# Mutations in a minibinder against an Mrr-like domain protein

The target is the restriction system protein Mrr-like N-terminal domain-containing protein from Microbacteriaceae.

Target sequence: MADRSEFRVFVVEALRALGGSATVLDATKHVWQVHEADLRQSGDLFYTWQYDIRWAAQYLRNNGYLKPVNRDRNHPWELTNAGWEVDVRTLQAPTRGNGER

Starting binder sequence: QPLAAFRRVLRRLAPDDPRIQEGHIEERMREEGDPVDDPEARRYMRRAYRAFVAVAREVLANPGRSDPLDPLERFDAKLQ

Predicted structure:
């Protein structure tokens, strides 16, 4: 069973397996191939994962694990050196409440 | 029934009011570490949200399709 924070791990794993860089489509196909059973058991995420995993990529980019894409977030996802080295267990941090009441 | 579950999820994710939809995007930007005032990131994620909703509606309108990867490819195509 998966939750949204696990998608951060799935993206890093997929990109490592694909040589450090992949189109978004290829990376997400890899995630499906590896994690189909988990996704099917994840309730609403089975239907939303394609959308939700793009938010995971945004998290990774903002934290320096994916290279910036400048003006088009549809460019291939590419690991930075930090993305290659990170202990993926650290990526499942709880939701950060940055906003004000 | 998988399509009934999908329909319920879509109704919850995409309420009719666009201001509520925009609030969902702002909340996710804060959760994932995006600055709320980054208009390019917001514009892209709004495109992604709307593309997903469009694909979901197409799937619900044509339930005879059996390929689980087809929605993935259609979603990607809408964002190119």
């Amino acid at each position: 069973m998966a939750d949204r924070s696990e998608f951060r791990v799935f993206v890093v794993e997929a990109l490592r397996a694909l040589g450090g860089s992949a189109t978004v489509l290829d990376a997400t196909k890899h995630v499906w191939q590896v994690h189909e059973a988990d996704l099917r058991q994840s309730g609403d995420l089975f239907y939303t994962w394609q959308y939700d995993i793009r938010w995971a990529a945004q998290y990774l980019r903002n934290n320096g694990y994916l290279k910036p894409v400048n003006r088009d977030r549809n460019h291939p996802w590419e690991l930075t050196n930090a993305g290659w080295e990170v202990d993926v267990r650290t990526l499942q941090a709880p939701t950060r409440g940055n906003g004000e009441r | 029934q998988p399509l009934a579950a999908f329909r319920r999820v879509l109704r919850r994710l995409a309420p009719d009011d666009p201001r509520i939809q925009e609030g969902h995007i702002e909340e996710r930007m804060r959760e994932e570490g995006d600055p709320v005032d980054d208009p390019e990131a917001r514009r892209y994620m709004r495109r992604a949200y709307r593309a997903f909703v469009a694909v979901a509606r197409e799937v619900l309108a044509n339930p005879g399709r059996s390929d689980p990867l087809d929605p993935l490819e259609r979603f990607d195509a809408k964002l190119q």

All structures and binding effects here are computed, not measured.

## F6S+L69M+D76H

The binder's Phe6 rests on target Tyr47 and its Leu69 on Trp32, while its Asp76 touches Leu25 and pairs with Arg54. The change is F6S+L69M+D76H, and the predicted hold is neither tighter nor looser. Ser6 hydrogen-bonds to Tyr47, Met69 adds target Lys29, and His76 loses the salt bridge. These effects may be small or may cancel. The starting design remains the parent.

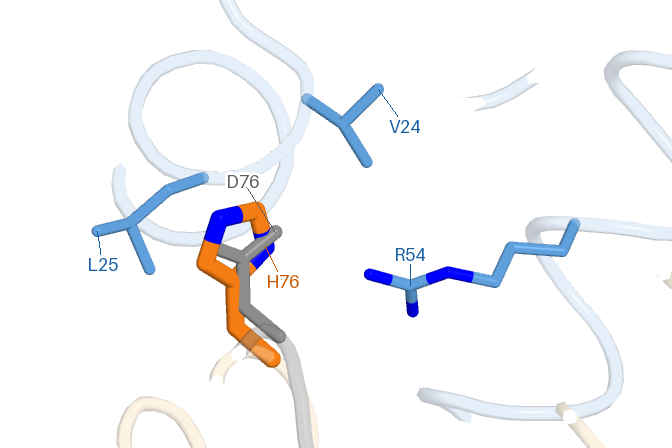
D76H is shown near target Leu25 and Arg54, with the old side chain gray, the new one orange and target residues blue. Throughout, dashed lines are the polar contacts of just the one model drawn; the text follows the consensus of the predictions, so the two can differ.

## E32N+M45R

Binder Glu32 pairs with target Arg8 and contacts Trp55, Tyr59 and Asn62; binder Met45 lies against Arg54 and Trp55. With E32N+M45R, predicted affinity falls. Asn32 keeps the aromatic contacts without the salt bridge, and Arg45 approaches target Arg61. Charge repulsion may contribute, but neither mutation is isolated.

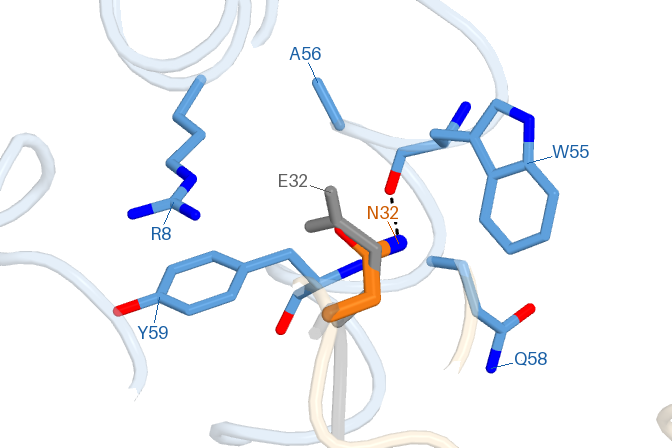
E32N is shown with target Arg8, Trp55 and Tyr59.

## R28A+E32N+K78R

Consider R28A+E32N+K78R. In the binder's second helix, Arg28 pairs with target Asp52 and leans on Arg4 and Trp55, while Glu32 pairs with target Arg8. Binder Lys78 has no lasting contact. Relative to the parent, computed affinity is greatly lowered. No reliable bound structure emerges, though removing two salt bridges is a plausible cause.

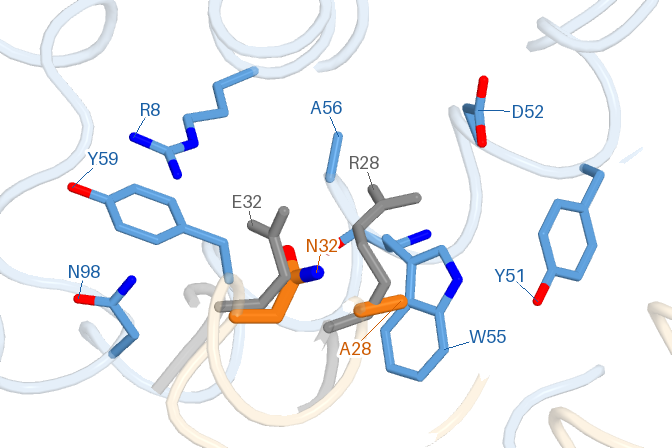
R28A and E32N appear beside target Arg8, Asp52 and Trp55.

## L72Q

Leu72, in the binder's fourth helix, nestles among target Thr28, Lys29, Trp49 and Gln50. The L72Q candidate should bind less tightly than the parent. Gln72 hydrogen-bonds to Thr28 but loses the Lys29 contact and a backbone hydrogen bond with Gln50. The new bond probably does not repay the cost of stripping water from an amide.

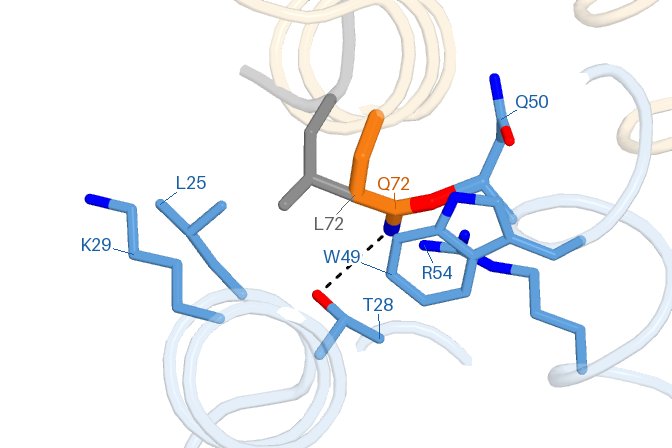
L72Q is drawn among target Thr28, Lys29, Trp49 and Gln50.

## A41R

Ala41, in the binder's third helix, only grazes target Gln58 and Arg73. With A41R, modelled affinity is seemingly about the same as the parent's. Arg41 hydrogen-bonds to target Asn62, but such a peripheral bond may gain little in competition with water. The mutation is not kept.

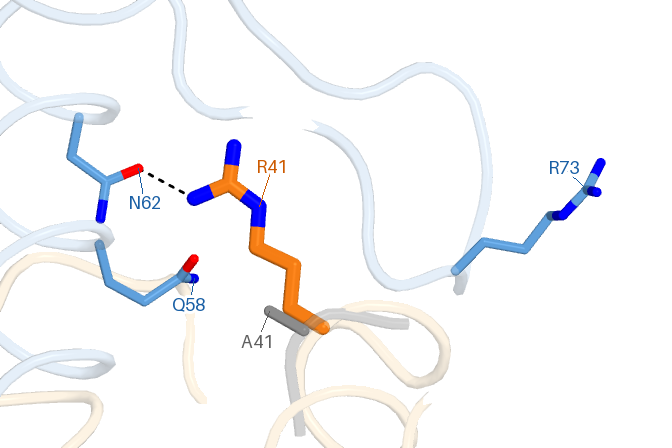
A41R is shown with target Gln58, Asn62 and Arg73.

## R12H+A41Y

The change R12H+A41Y replaces the same alanine and binder Arg12, which has no persistent partner. The predicted hold is looser. His12 remains unengaged, while Tyr41 reaches target Gln58, Arg61 and Val69. Binder Asp34 loses Gln58, so the ring may displace existing contacts as it makes its own.

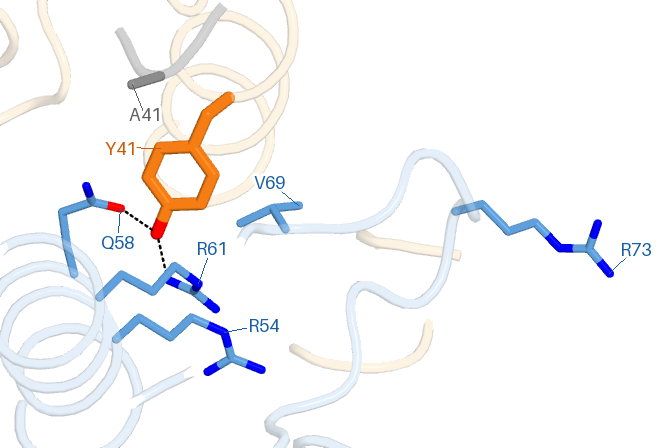
A41Y appears with target Gln58, Arg61 and Val69.

## L13F+D34V

The binder's first-helix Leu13 makes no stable contact, and its loop residue Asp34 hydrogen-bonds to target Gln58 and Asn62. With L13F+D34V, predicted affinity rises. Phe13 reaches target Thr48 and Tyr51, while Val34 touches Gln58 without the hydrogen bonds. Added nonpolar contact may outweigh these losses and that of binder Asp76's salt bridge, though either mutation could be responsible. This candidate becomes the parent.

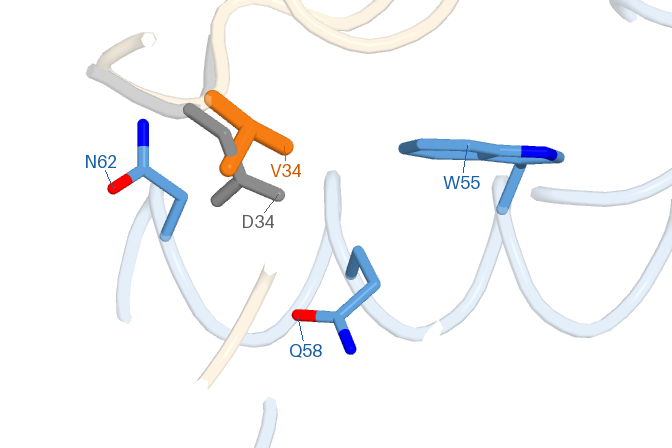
D34V is shown near target Trp55, Gln58 and Asn62.

## R28V

Consider R28V, which replaces only the binder arginine paired with target Asp52. Relative to the new parent, computed affinity is lowered. Val28 still touches target Arg4 and Trp55, which suggests that the salt bridge is worth more than relief from the like charge of Arg4.

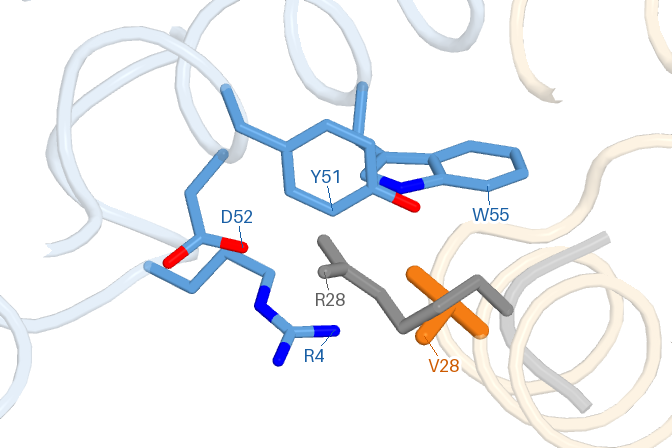
R28V is drawn with target Arg4, Asp52 and Trp55.

## R28Y+P68Y+L72Y

Binder Arg28 pairs with target Asp52, loop residue Pro68 rests on target Trp32, and Leu72 sits by target Trp49 and Gln50. The R28Y+P68Y+L72Y candidate should bind less tightly than the parent. Tyr28 hydrogen-bonds to target Arg4 and Asp52, Tyr68 turns to target Tyr47, and Tyr72 leaves Trp49. Neutral hydrogen bonds may substitute poorly for the charge pair, although any of the three rings could contribute.

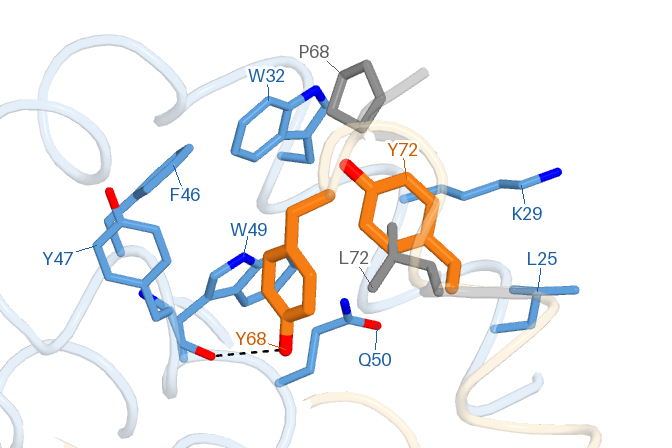
P68Y and L72Y appear with target Trp32, Tyr47, Trp49 and Gln50.

## R28V+E32K+M45Y

Binder Arg28 and Glu32 pair with target Asp52 and Arg8, and both join binder Met45 around target Trp55. With R28V+E32K+M45Y, modelled affinity seems far lower than the parent's. The candidate cannot be placed with confidence. Both salt bridges are presumably gone, and Lys32 may repel Arg8.

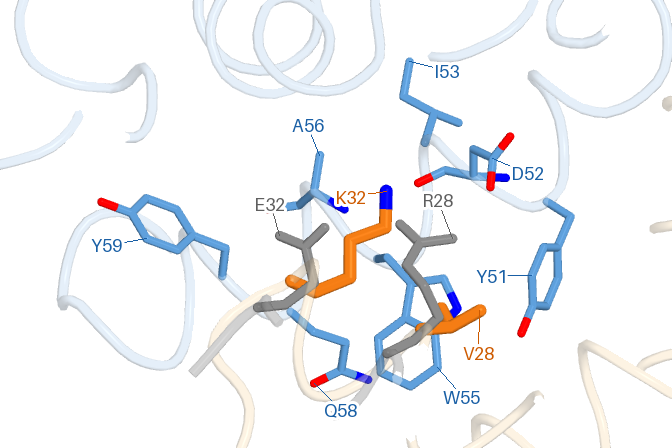
R28V and E32K are laid onto the parent's pose near target Asp52, Trp55 and Tyr59.

## V9I+R28L+M45F

Binder Val9 touches target Asp44 and Tyr47, while binder Arg28 and Met45 flank target Trp55. The change is V9I+R28L+M45F, and the predicted hold is much looser. The bound arrangement is too uncertain for contacts to explain this, but leucine cannot preserve the salt bridge to target Asp52.

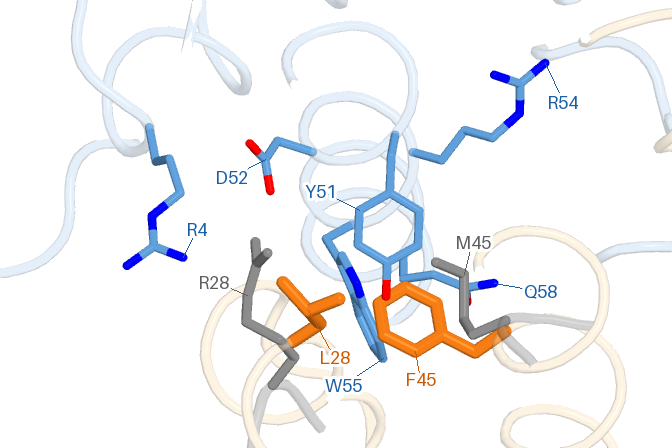
R28L and M45F are superimposed on the parent's pose beside target Asp52, Arg54 and Trp55.

## E31D+A48G

Binder Glu31 pairs with target Arg4, and binder Ala48 lies against target Tyr51. With E31D+A48G, predicted affinity falls sharply. Both shortened residues scarcely reach their partners. Aspartate apparently keeps the charge without the necessary length, and glycine may also destabilize the third helix; their shares cannot be separated.

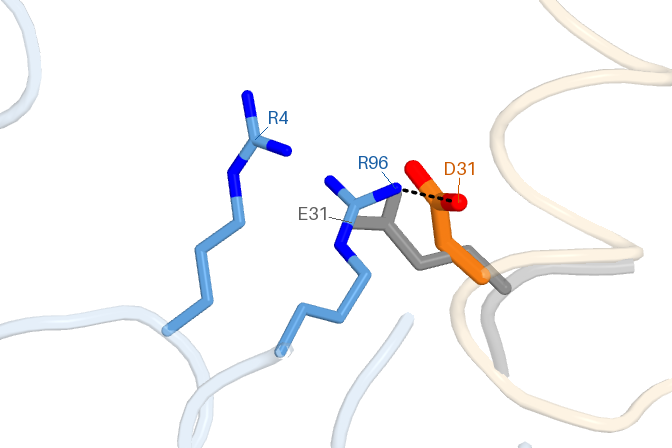
E31D is shown with target Arg4 and Arg96.

## R28Q+G33H

Consider R28Q+G33H, which replaces the binder's partner for target Asp52 and a loop glycine that brushes target Asn62. Computed affinity is lowered relative to the parent. Gln28 hydrogen-bonds to target Tyr51, Asp52 and Trp55, and His33 meets target Tyr59. Once more, neutral contacts seem not to make up for the missing charge.

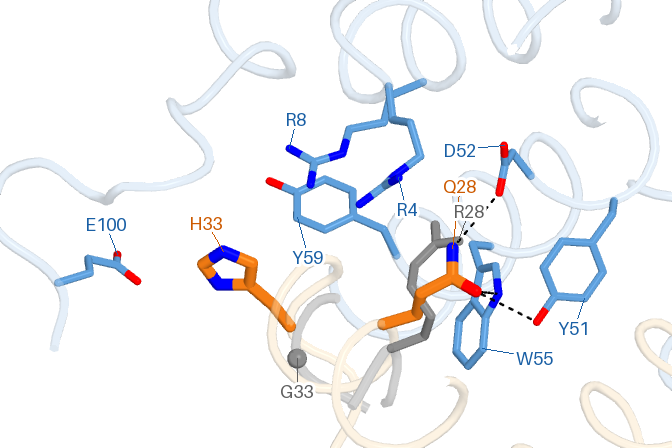
R28Q and G33H appear with target Tyr51, Asp52, Trp55 and Tyr59.

## P2D

Pro2, in the binder's N-terminal loop, makes only glancing contact with target Tyr47 in this parent. The P2D candidate should bind more tightly. Asp2 forms a backbone hydrogen bond with Tyr47, as proline does in the starting design, so the benefit may come from backbone positioning more than from charge. This candidate becomes the parent.

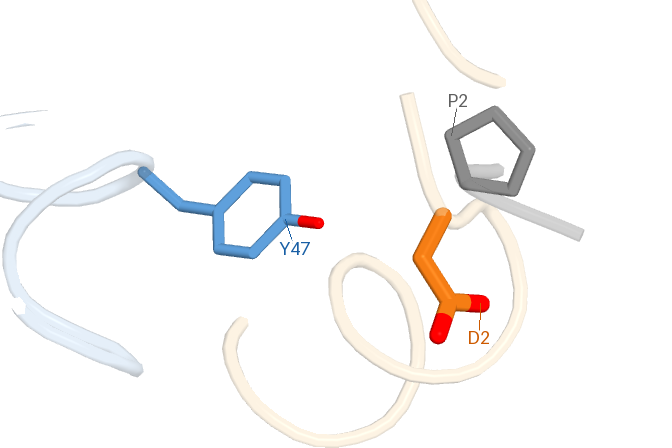
P2D is drawn beside target Tyr47.

## V9Y+E40Y+E73L

The binder's Val9 touches target Asp44 and Tyr47, its Glu40 lies against Arg71, and its Glu73 touches Leu25 and pairs with Lys29. With V9Y+E40Y+E73L, modelled affinity appears far lower than the parent's. Tyr40 keeps Arg71, but Leu73 loses the salt bridge and Tyr9 shifts from Tyr47 to target Thr48. Binder Ala5 and Phe13 also lose contacts, suggesting that crowding along the first helix compounds the lost charge pair.

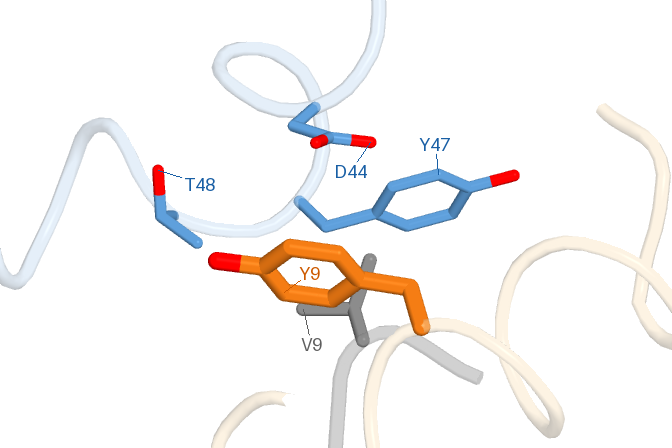
V9Y is shown with target Asp44, Tyr47 and Thr48.

## F6L+E32N+L72A

The binder's Phe6 rests on target Tyr47, its Glu32 engages Arg8 and Trp55, and its Leu72 touches Lys29, Trp32, Trp49 and Gln50. The change is F6L+E32N+L72A, and the predicted hold is tighter. Leu6 keeps Tyr47, Asn32 lies on target Trp55 and Tyr59, and Ala72 meets target Thr28 and Lys29. Binder His24 and Met45 gain contact with target Tyr51, so smaller side chains may let the helices settle differently. No single mutation can take the credit, and all three are kept.

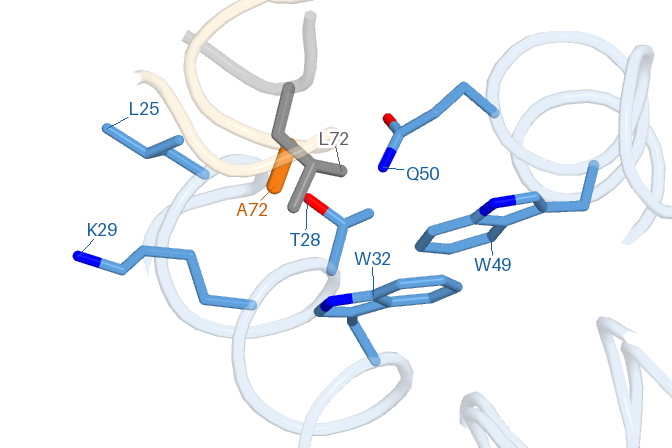
L72A appears among target Thr28, Lys29, Trp32, Trp49 and Gln50.

## P2D+F6L+L13F+E32N+D34V+L72A

The best design carries these six mutations and is predicted to bind far more tightly than the start, with a confidently modelled interface.

Final binder sequence: QDLAALRRVLRRFAPDDPRIQEGHIEERMRENGVPVDDPEARRYMRRAYRAFVAVAREVLANPGRSDPLDPAERFDAKLQ

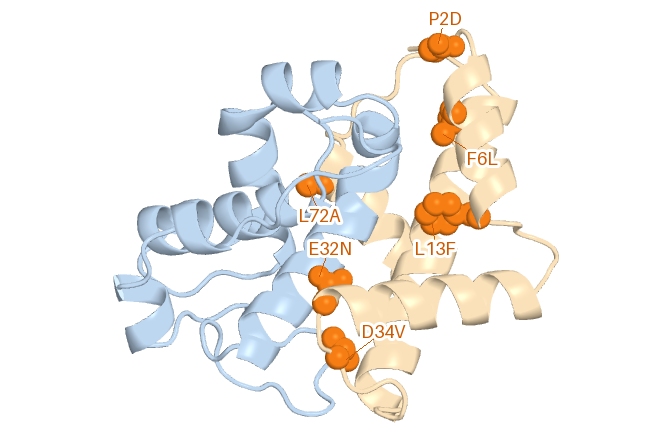
The final complex shows the target in pale blue and the binder in pale orange, with side chains that differ from the start as orange spheres.

## What the target asks of a binder

The predictions favor mostly nonpolar cover for three target rings. Binder Ala5, Leu6 and Phe52 cover target Tyr47. Binder Phe13, His24, Met45, Ala48, Tyr49 and Phe75 surround target Tyr51, and binder Ile25, Arg28, Met29, Asn32 and Met45 enclose target Trp55. At the binder's N-terminus, aspartate is favored over proline at position 2.

Among the charge pairs, binder Arg28 with target Asp52 has the clearest support, since every candidate lacking it fares worse. Binder Glu31 and Glu73, facing target Arg4 and Lys29, also look worth keeping, as do binder Met45 and Ala48, though that evidence comes from combined mutations. The best design does without the salt bridges from binder positions 32 and 76.

Binder position 72 accepts leucine or alanine, whereas glutamine is disfavored. With less certainty, the predictions also discourage tyrosine at binder positions 9, 41 and 72, where a larger ring can gain contacts at the expense of existing ones.